# Side-chain edits in a minibinder against a cyanobacterial acylphosphatase

A tryptophan on a strand, lying beside a helix rich in charged residues, was the most distinctive feature of the site examined here. The target was an acylphosphatase from Cyanobacteriota, and the binder was a 77-residue minibinder. Nothing was measured at the bench: every structure and outcome below was a computed prediction.

Target sequence: MERPDPASQQRLERWQLIVRGRVQGVGYRAACCQKARELDLNGWVRNRPDGSVEVQAEGAMHKLTELRLWCERGPQGAGVHSVSHSQLAPSREDWFEIRR

Starting binder: SPTLSAELRRKGDKIIVTVTVDGEEKKIEVELKSDYQFGYIDDNLMLLVAKDNKGVPKLEVARIDGNNIYFVTVELR

In silico complex, binder last:
Amino acid sequence: MERPDPASQQRLERWQLIVRGRVQGVGYRAACCQKARELDLNGWVRNRPDGSVEVQAEGAMHKLTELRLWCERGPQGAGVHSVSHSQLAPSREDWFEIRR
Amino acid sequence: SPTLSAELRRKGDKIIVTVTVDGEEKKIEVELKSDYQFGYIDDNLMLLVAKDNKGVPKLEVARIDGNNIYFVTVELR
Repeated sequence: MERPDPASQQRLERWQLIVRGRVQGVGYRAACCQKARELDLNGWVRNRPDGSVEVQAEGAMHKLTELRLWCERGPQGAGVHSVSHSQLAPSREDWFEIRR
Repeated sequence: SPTLSAELRRKGDKIIVTVTVDGEEKKIEVELKSDYQFGYIDDNLMLLVAKDNKGVPKLEVARIDGNNIYFVTVELR
């Protein structure tokens, strides 16, 4: 599991993204995790019981913005209807993972 | 307050993207070779051109201005 270097992130922002649409069962979490790691973001992605995908990511604002733009498309096969975000307090995670 | 607008026009196998920030236009040609194309117009201006599951191009633009982020979505139709 790759761990981003925490010292490269001077001002941490943390966002919760809620992705709605045909987004479960299409490889969304694996693709999102790969994208977040490529962006040096920490946090996690999980399926919610209501059919949405929840992403919590922290890092630089430019990287979070890129992740959100990616989330509007998702992997091939996804049918994203909407992405919303809200700000959270950073939790100082040191990697990005898929949660149950 | 800052303004952000965008438009998307098909030209053959390319897409012409026009982004206007505070009245200043910027134009970019993007090739339609893939389902997903991300890029920076400048340090604080990002775009994504992607095709939906019906093959219709969609443009997403994000502008970062200090602590503020502005988003615009434009569909070709």

Each mutant was built on, and compared with, the parent sequence, meaning the best design up to that point. All edits were made in the binder. The starting design had no reliably placed pose on the target, so its contacts could not be assigned.

## Binder strands 5 and 6

The first mutant combined A62I and I64N on strand 6, enlarging an alanine and making an isoleucine polar. The pair was worth a look because it was predicted to impair binding. The mutant had no trustworthy pose either, so contacts offered no explanation and neither edit could be singled out. Both were dropped.

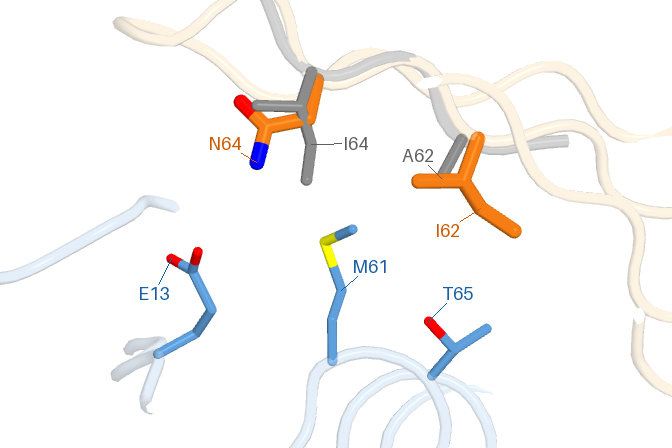
A62I and I64N near target E13, M61 and T65, with the old binder laid onto the new pose (old side chains gray, new ones orange, target residues blue). Here and below, any dashes link polar atoms that lie close in one sampled model; the text goes by what most predictions agree on, which may be fewer bonds.

L48W replaced a leucine on strand 5 with a much larger indole ring. If this edit were made, the prediction indicated, binding would probably be compromised. The binder's placement stayed uncertain, leaving no structural reason to give, and leucine was retained.

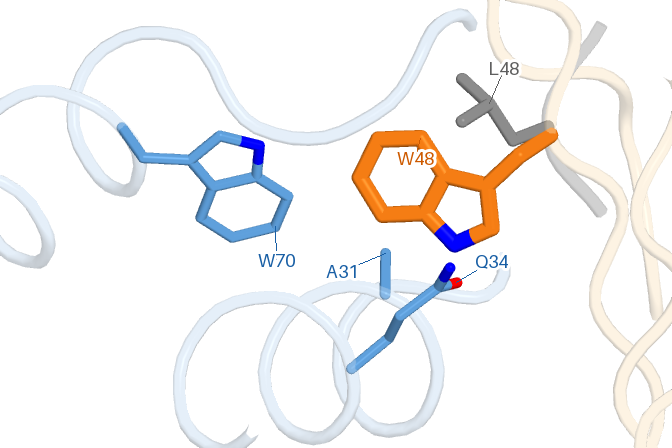
L48W with target A31, Q34 and W70, the old binder superimposed on the new pose.

L48V exchanged the same leucine for a shorter, β-branched side chain. Once valine was in the sequence, predicted affinity was lower, again without a settled pose. Leucine stayed, having outranked both a larger and a smaller residue, which suggested that its size or shape suited the position.

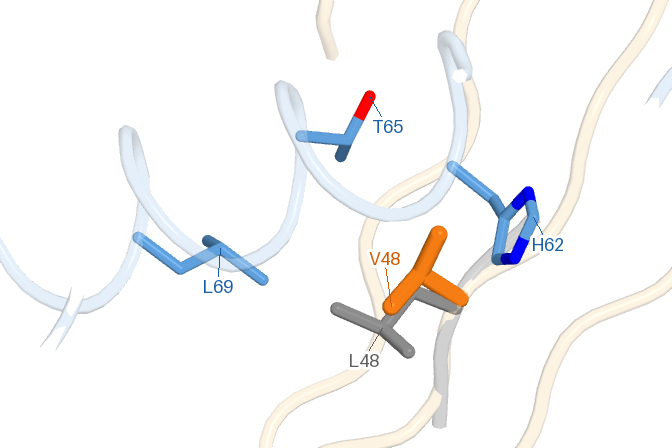
L48V with target H62, T65 and L69, the old binder superimposed on the new pose.

E60S swapped a glutamate on strand 6, whose partners were unknown, for a small neutral residue. Should this edit be made, recognition of the target was expected to improve greatly. The binder now took a well-defined pose, with S60 resting against target E72. A glutamate there would probably have repelled or crowded that acidic residue, whereas serine could sit close without bringing a charge. E60S entered the parent sequence.

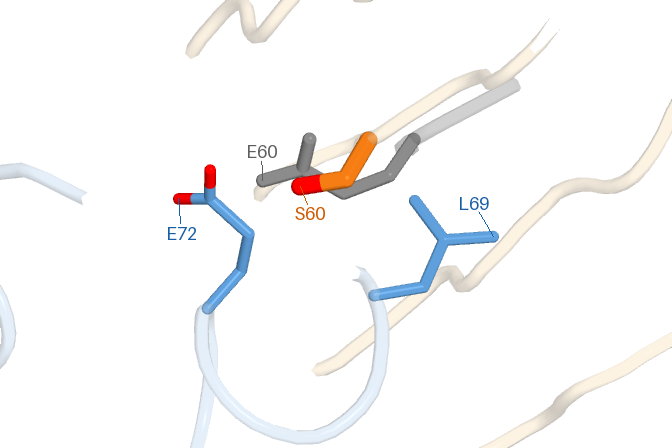
E60S beside target L69 and E72.

## The helix face around target H62 and E66

Y40E put a carboxylate on strand 4 in place of a tyrosine that only grazed target H62 and E66. The edit merited attention because it severely impaired predicted binding. The defined pose disappeared, so no new contacts could be read. Repulsion from target E66 was a plausible cause, as was loss of the aromatic ring. Tyrosine was kept.

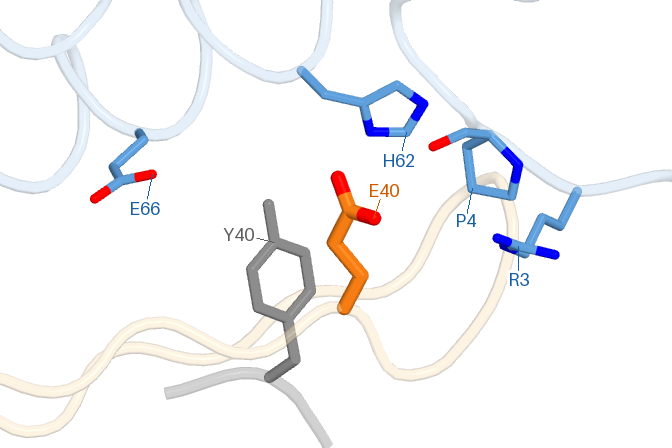
Y40E among target R3, P4, H62 and E66.

M46F changed a methionine on strand 5 that lay against target H62, T65, E66 and L69. If phenylalanine were put there, modelled binding would probably be badly compromised. No dependable pose remained. Both side chains are nonpolar, so shape was the likelier issue: a flexible methionine can settle between helical turns where a rigid ring may not fit. The edit was rejected.

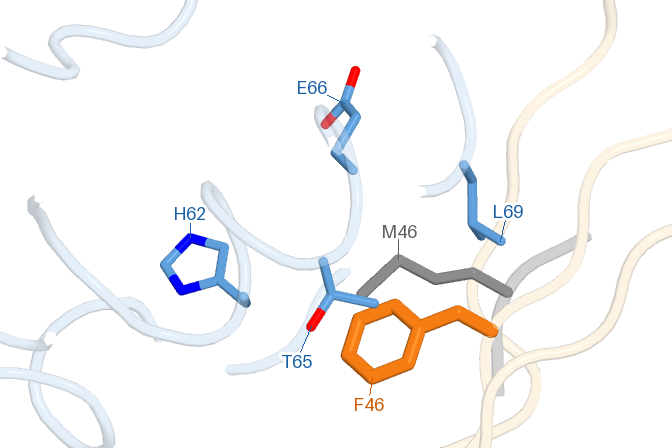
M46F facing target H62, T65, E66 and L69.

## The surface near target W15 and M61

F71I removed a ring on strand 7 that reached target W15 and H85 on the strands and T65, R68 and L69 on the helix. With isoleucine in the sequence, computed affinity was far lower. Binder I71 touched only target R68 and L69, and the pose shifted. Binder A50, S60 and I64 also parted from target R73, E72 and T65, respectively. The broad ring appeared to hold the binder in register by spanning helix and sheet, and it was retained.

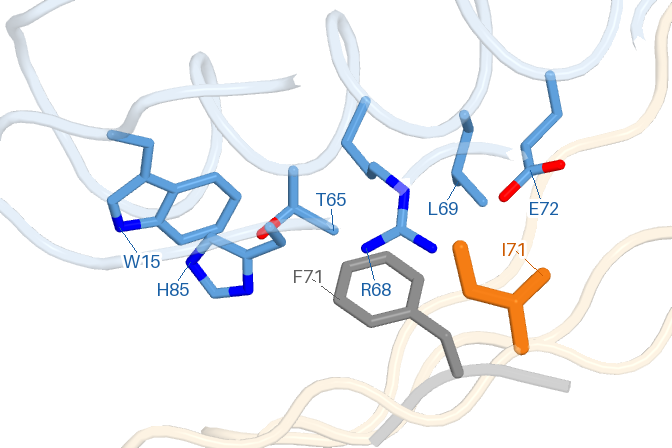
F71I with target W15, T65, R68, L69, E72 and H85.

N67G stripped the side chain from a loop asparagine that just brushed target M61. Should this edit be made, recognition was predicted to continue essentially unaltered. Glycine made no consistent contact, suggesting that the original touch had contributed little. The parent sequence was left as it stood.

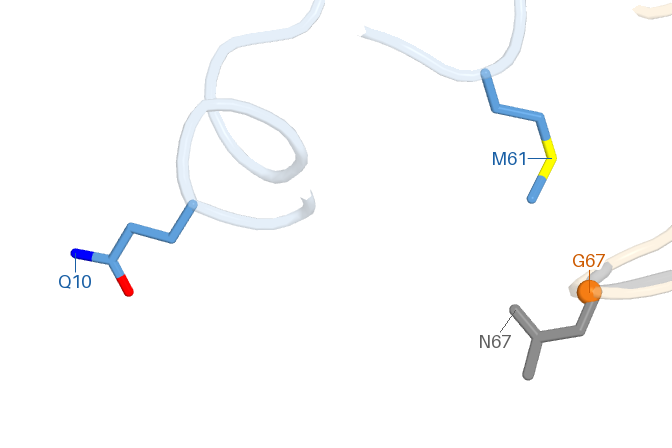
N67G near target Q10 and M61.

## The ends of the target helix and the adjoining loop

A50L and I64L were made together. Binder A50, on strand 5, had rested on target R73, while binder I64, on strand 6, had met target H62 and T65. The pair was notable for sharply impairing predicted binding. L50 still touched target R73, but L64 now lay against target M61 and H62. Binder N44 lost its hydrogen bond to target H62, and binder M46 and S60 came away from target L69 and E72, respectively. The sheet seemed to sit less snugly on the helix, although neither edit could be blamed alone. Both were discarded.

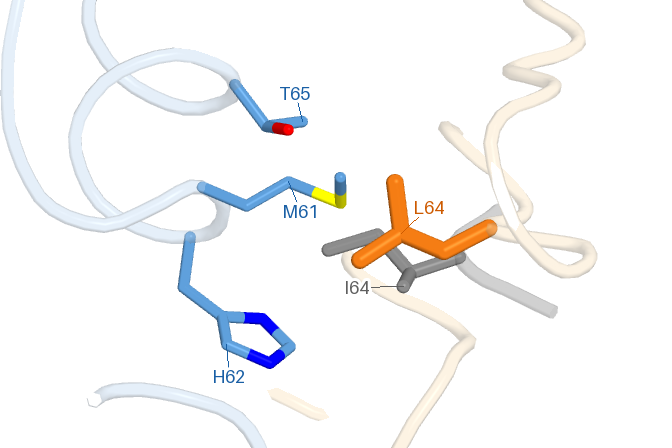
I64L beside target M61, H62 and T65.

The next mutant paired F38Y on strand 4 with N53D in a loop. The phenylalanine had contacted target E66 and L69, and the asparagine had skimmed target R22, G77, A78 and G79. If both edits were made, binding would probably suffer, according to the prediction. Y38 kept target L69 but not E66, and D53 settled against target G79. Elsewhere, binder Y40 gained a hydrogen bond to target E66 and binder L48 reached target E72, while binder Y36 left target W70 and binder F71 left target L69. The lost aromatic packing may have outweighed the gains. Neither edit was tested separately or carried forward.

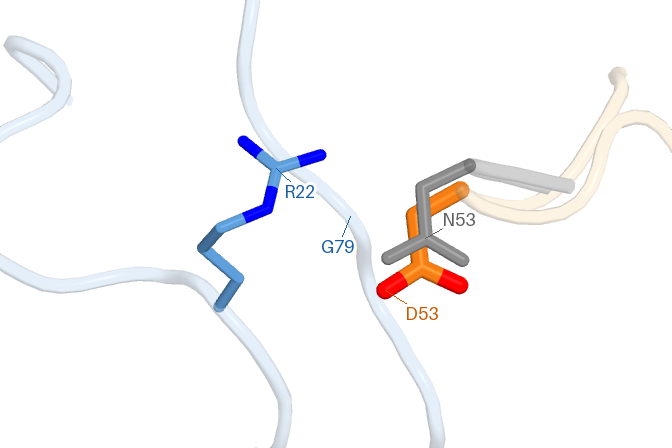
N53D near target R22 and G79, with the old binder laid onto the new pose.

A50F placed a ring on strand 5 where alanine had touched target R73. Once it was in the sequence, predicted affinity was much higher. F50 lay against both E72 and R73 of the target. Although charged at their tips, these residues have nonpolar stems, and arginine also pairs well with aromatic faces, so the ring probably covered surface that a methyl group could not reach. A50F joined E60S in the parent sequence.

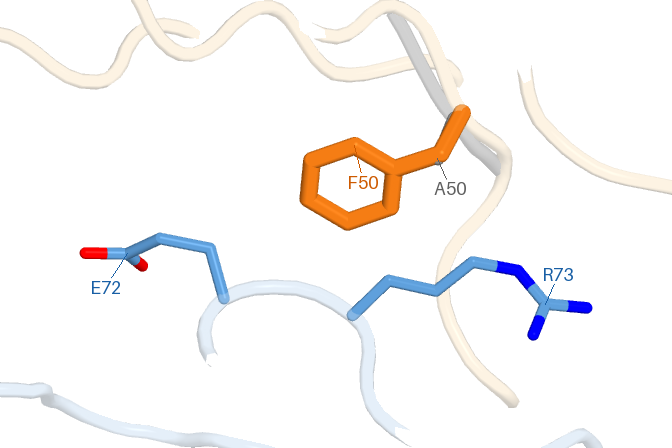
A50F beside target E72 and R73.

Y36F and F38I removed a hydroxyl from a loop tyrosine and the ring from a strand 4 phenylalanine. Binder Y36 had leaned on target W70 and R73, and binder F38 on target E66. This mutant deserved a look because modelled binding was heavily impaired. I38 still met target E66, but F36 traded its packing for a backbone hydrogen bond to target R73. Binder D35 lost its salt bridge to that arginine, and binder L48 lost target L69. In return, binder Y40 hydrogen-bonded to target E66 and binder M46 reached target H62. Disruption around target W70 and R73 was a likely cause, though it could not be assigned to either edit. Neither was kept.

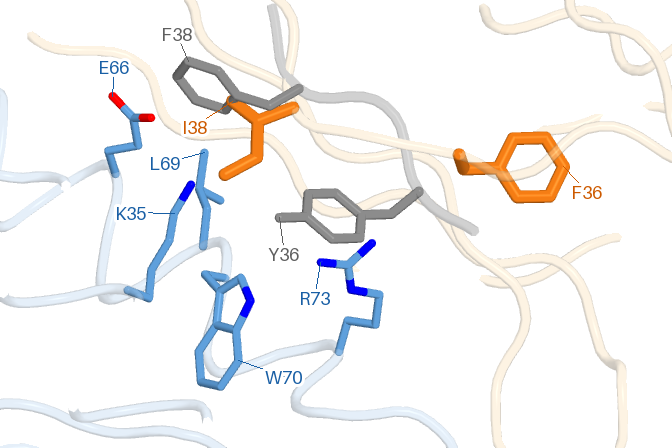
Y36F and F38I with target K35, E66, L69, W70 and R73.

## The middle of the helix at target L69

M46E introduced a charge where methionine, in the current parent sequence, covered target T65, E66 and L69. If this edit were made, predicted binding would probably be severely compromised. The mutant could not be placed with confidence. Glutamate resembles methionine in length, but burying its charge next to target E66 and L69 would presumably be costly. Methionine stayed.

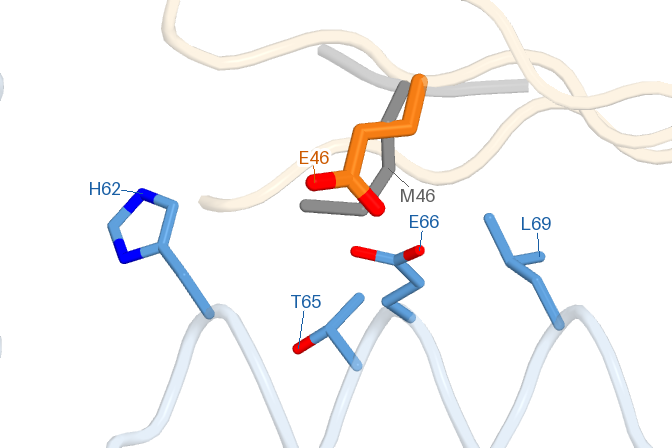
M46E with target H62, T65, E66 and L69, the mutant laid onto the earlier design's pose.

M46N and A62Q put amides in place of that methionine and of a strand 6 alanine that also touched target L69. With both in the sequence, expected affinity was far lower. No reliable pose emerged, and the edits were dropped. Their effects could not be separated, but the result fitted a preference for nonpolar side chains around the target leucine.

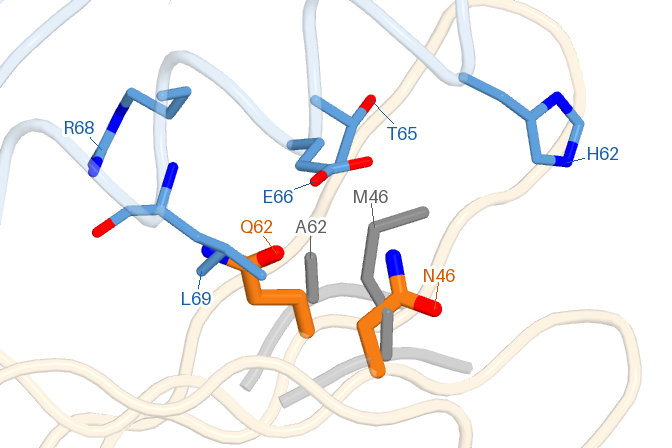
M46N and A62Q with target H62, T65, E66, R68 and L69, the mutant overlaid on the earlier design's pose.

## The rim of the interface

L59A and I69V each shortened a side chain. Binder L59, on strand 6, had made no persistent target contact, while binder I69, on strand 7, had nestled against target W15 and M61. Should both edits be made, recognition was predicted to improve. A59 likewise had no lasting contact, and V69 kept the same partners. The gains appeared elsewhere: binder M46 reached target H62, and binder T73 formed a hydrogen bond to target E72. Trimming may have let the sheet settle more closely, but neither edit could take the credit alone. Both entered the parent sequence.

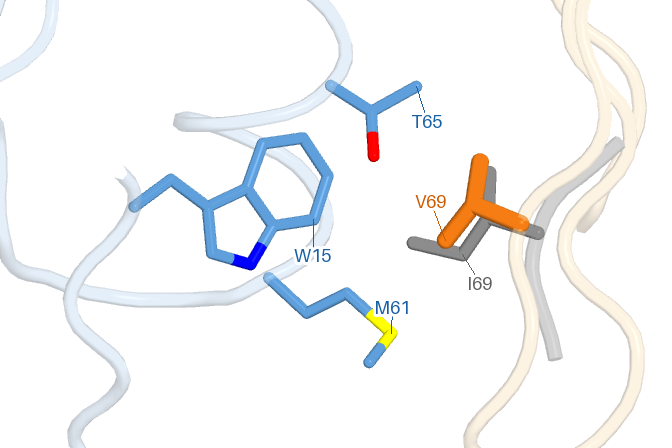
I69V near target W15, M61 and T65.

N44L replaced a loop asparagine that hydrogen-bonded to target H62. The edit was instructive because it left predicted binding about where it had been. Leucine found no stable partner, binder D43 lost its backbone hydrogen bond to target H62, and binder I64 drew away from target T65. These hydrogen bonds may have been worth little because water could replace them. Asparagine was retained.

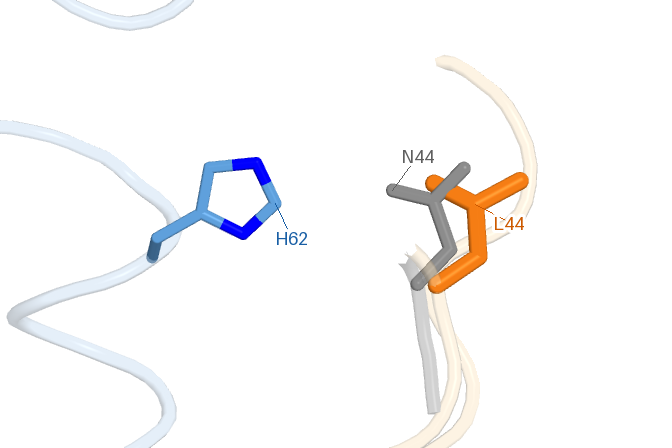
N44L beside target H62.

K51E reversed the charge of a strand 5 lysine that made only glancing contact with target R73. If this edit were made, modelled binding would probably be almost untouched. Glutamate met the arginine just as faintly, perhaps too loosely for the opposite charges to help. The edit was not adopted.

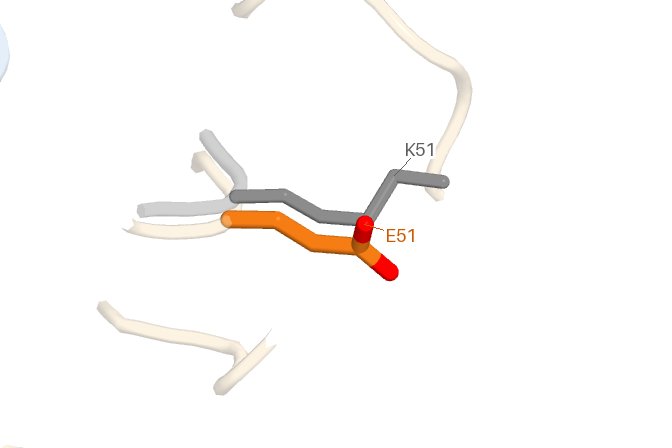
K51E, with no target residue near enough to be drawn.

## The interface as a whole

The best design carried A50F, L59A, E60S and I69V. It ranked far above the starting binder and had a confidently predicted interface.

Final binder: SPTLSAELRRKGDKIIVTVTVDGEEKKIEVELKSDYQFGYIDDNLMLLVFKDNKGVPKASVARIDGNNVYFVTVELR

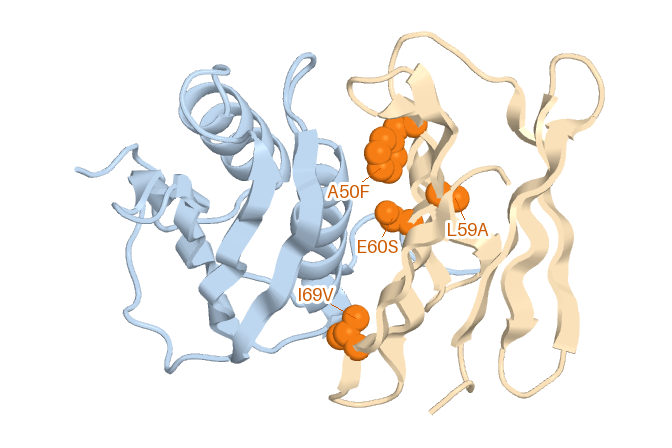
The final complex, with the target pale blue, the binder pale orange and the side chains that differ from the start as orange spheres.

The predictions favored a largely nonpolar binder sheet laid along the target helix from M61 to R73. At its center, binder F38, M46, L48, A62 and F71 surrounded target L69. Position 46 did best with slender, flexible methionine, and position 71 with a ring able to reach from the helix to target W15 and H85. Leucine was preferred at position 48, though it was tested only before a pose was established.

Near target E72 and R73, the predictions favored a small neutral residue at binder position 60 and an aromatic ring at position 50, the edits that gave the largest gains. Binder D35 and Y36 completed that end, with a salt bridge to target R73 and packing against target W70 and R73. At the other end, binder I64 and V69 covered target M61, although valine was favored only in a mutant that also carried L59A. Binder positions 44, 51 and 67 each tolerated the one replacement tried.

The predictions argued against acidic residues at binder positions 40, 46 and 60, all close to target E66 or E72. They also disfavored a rigid ring at binder position 46, amides at positions 46 and 62 together, and trading the ring at position 71 for a smaller branched side chain.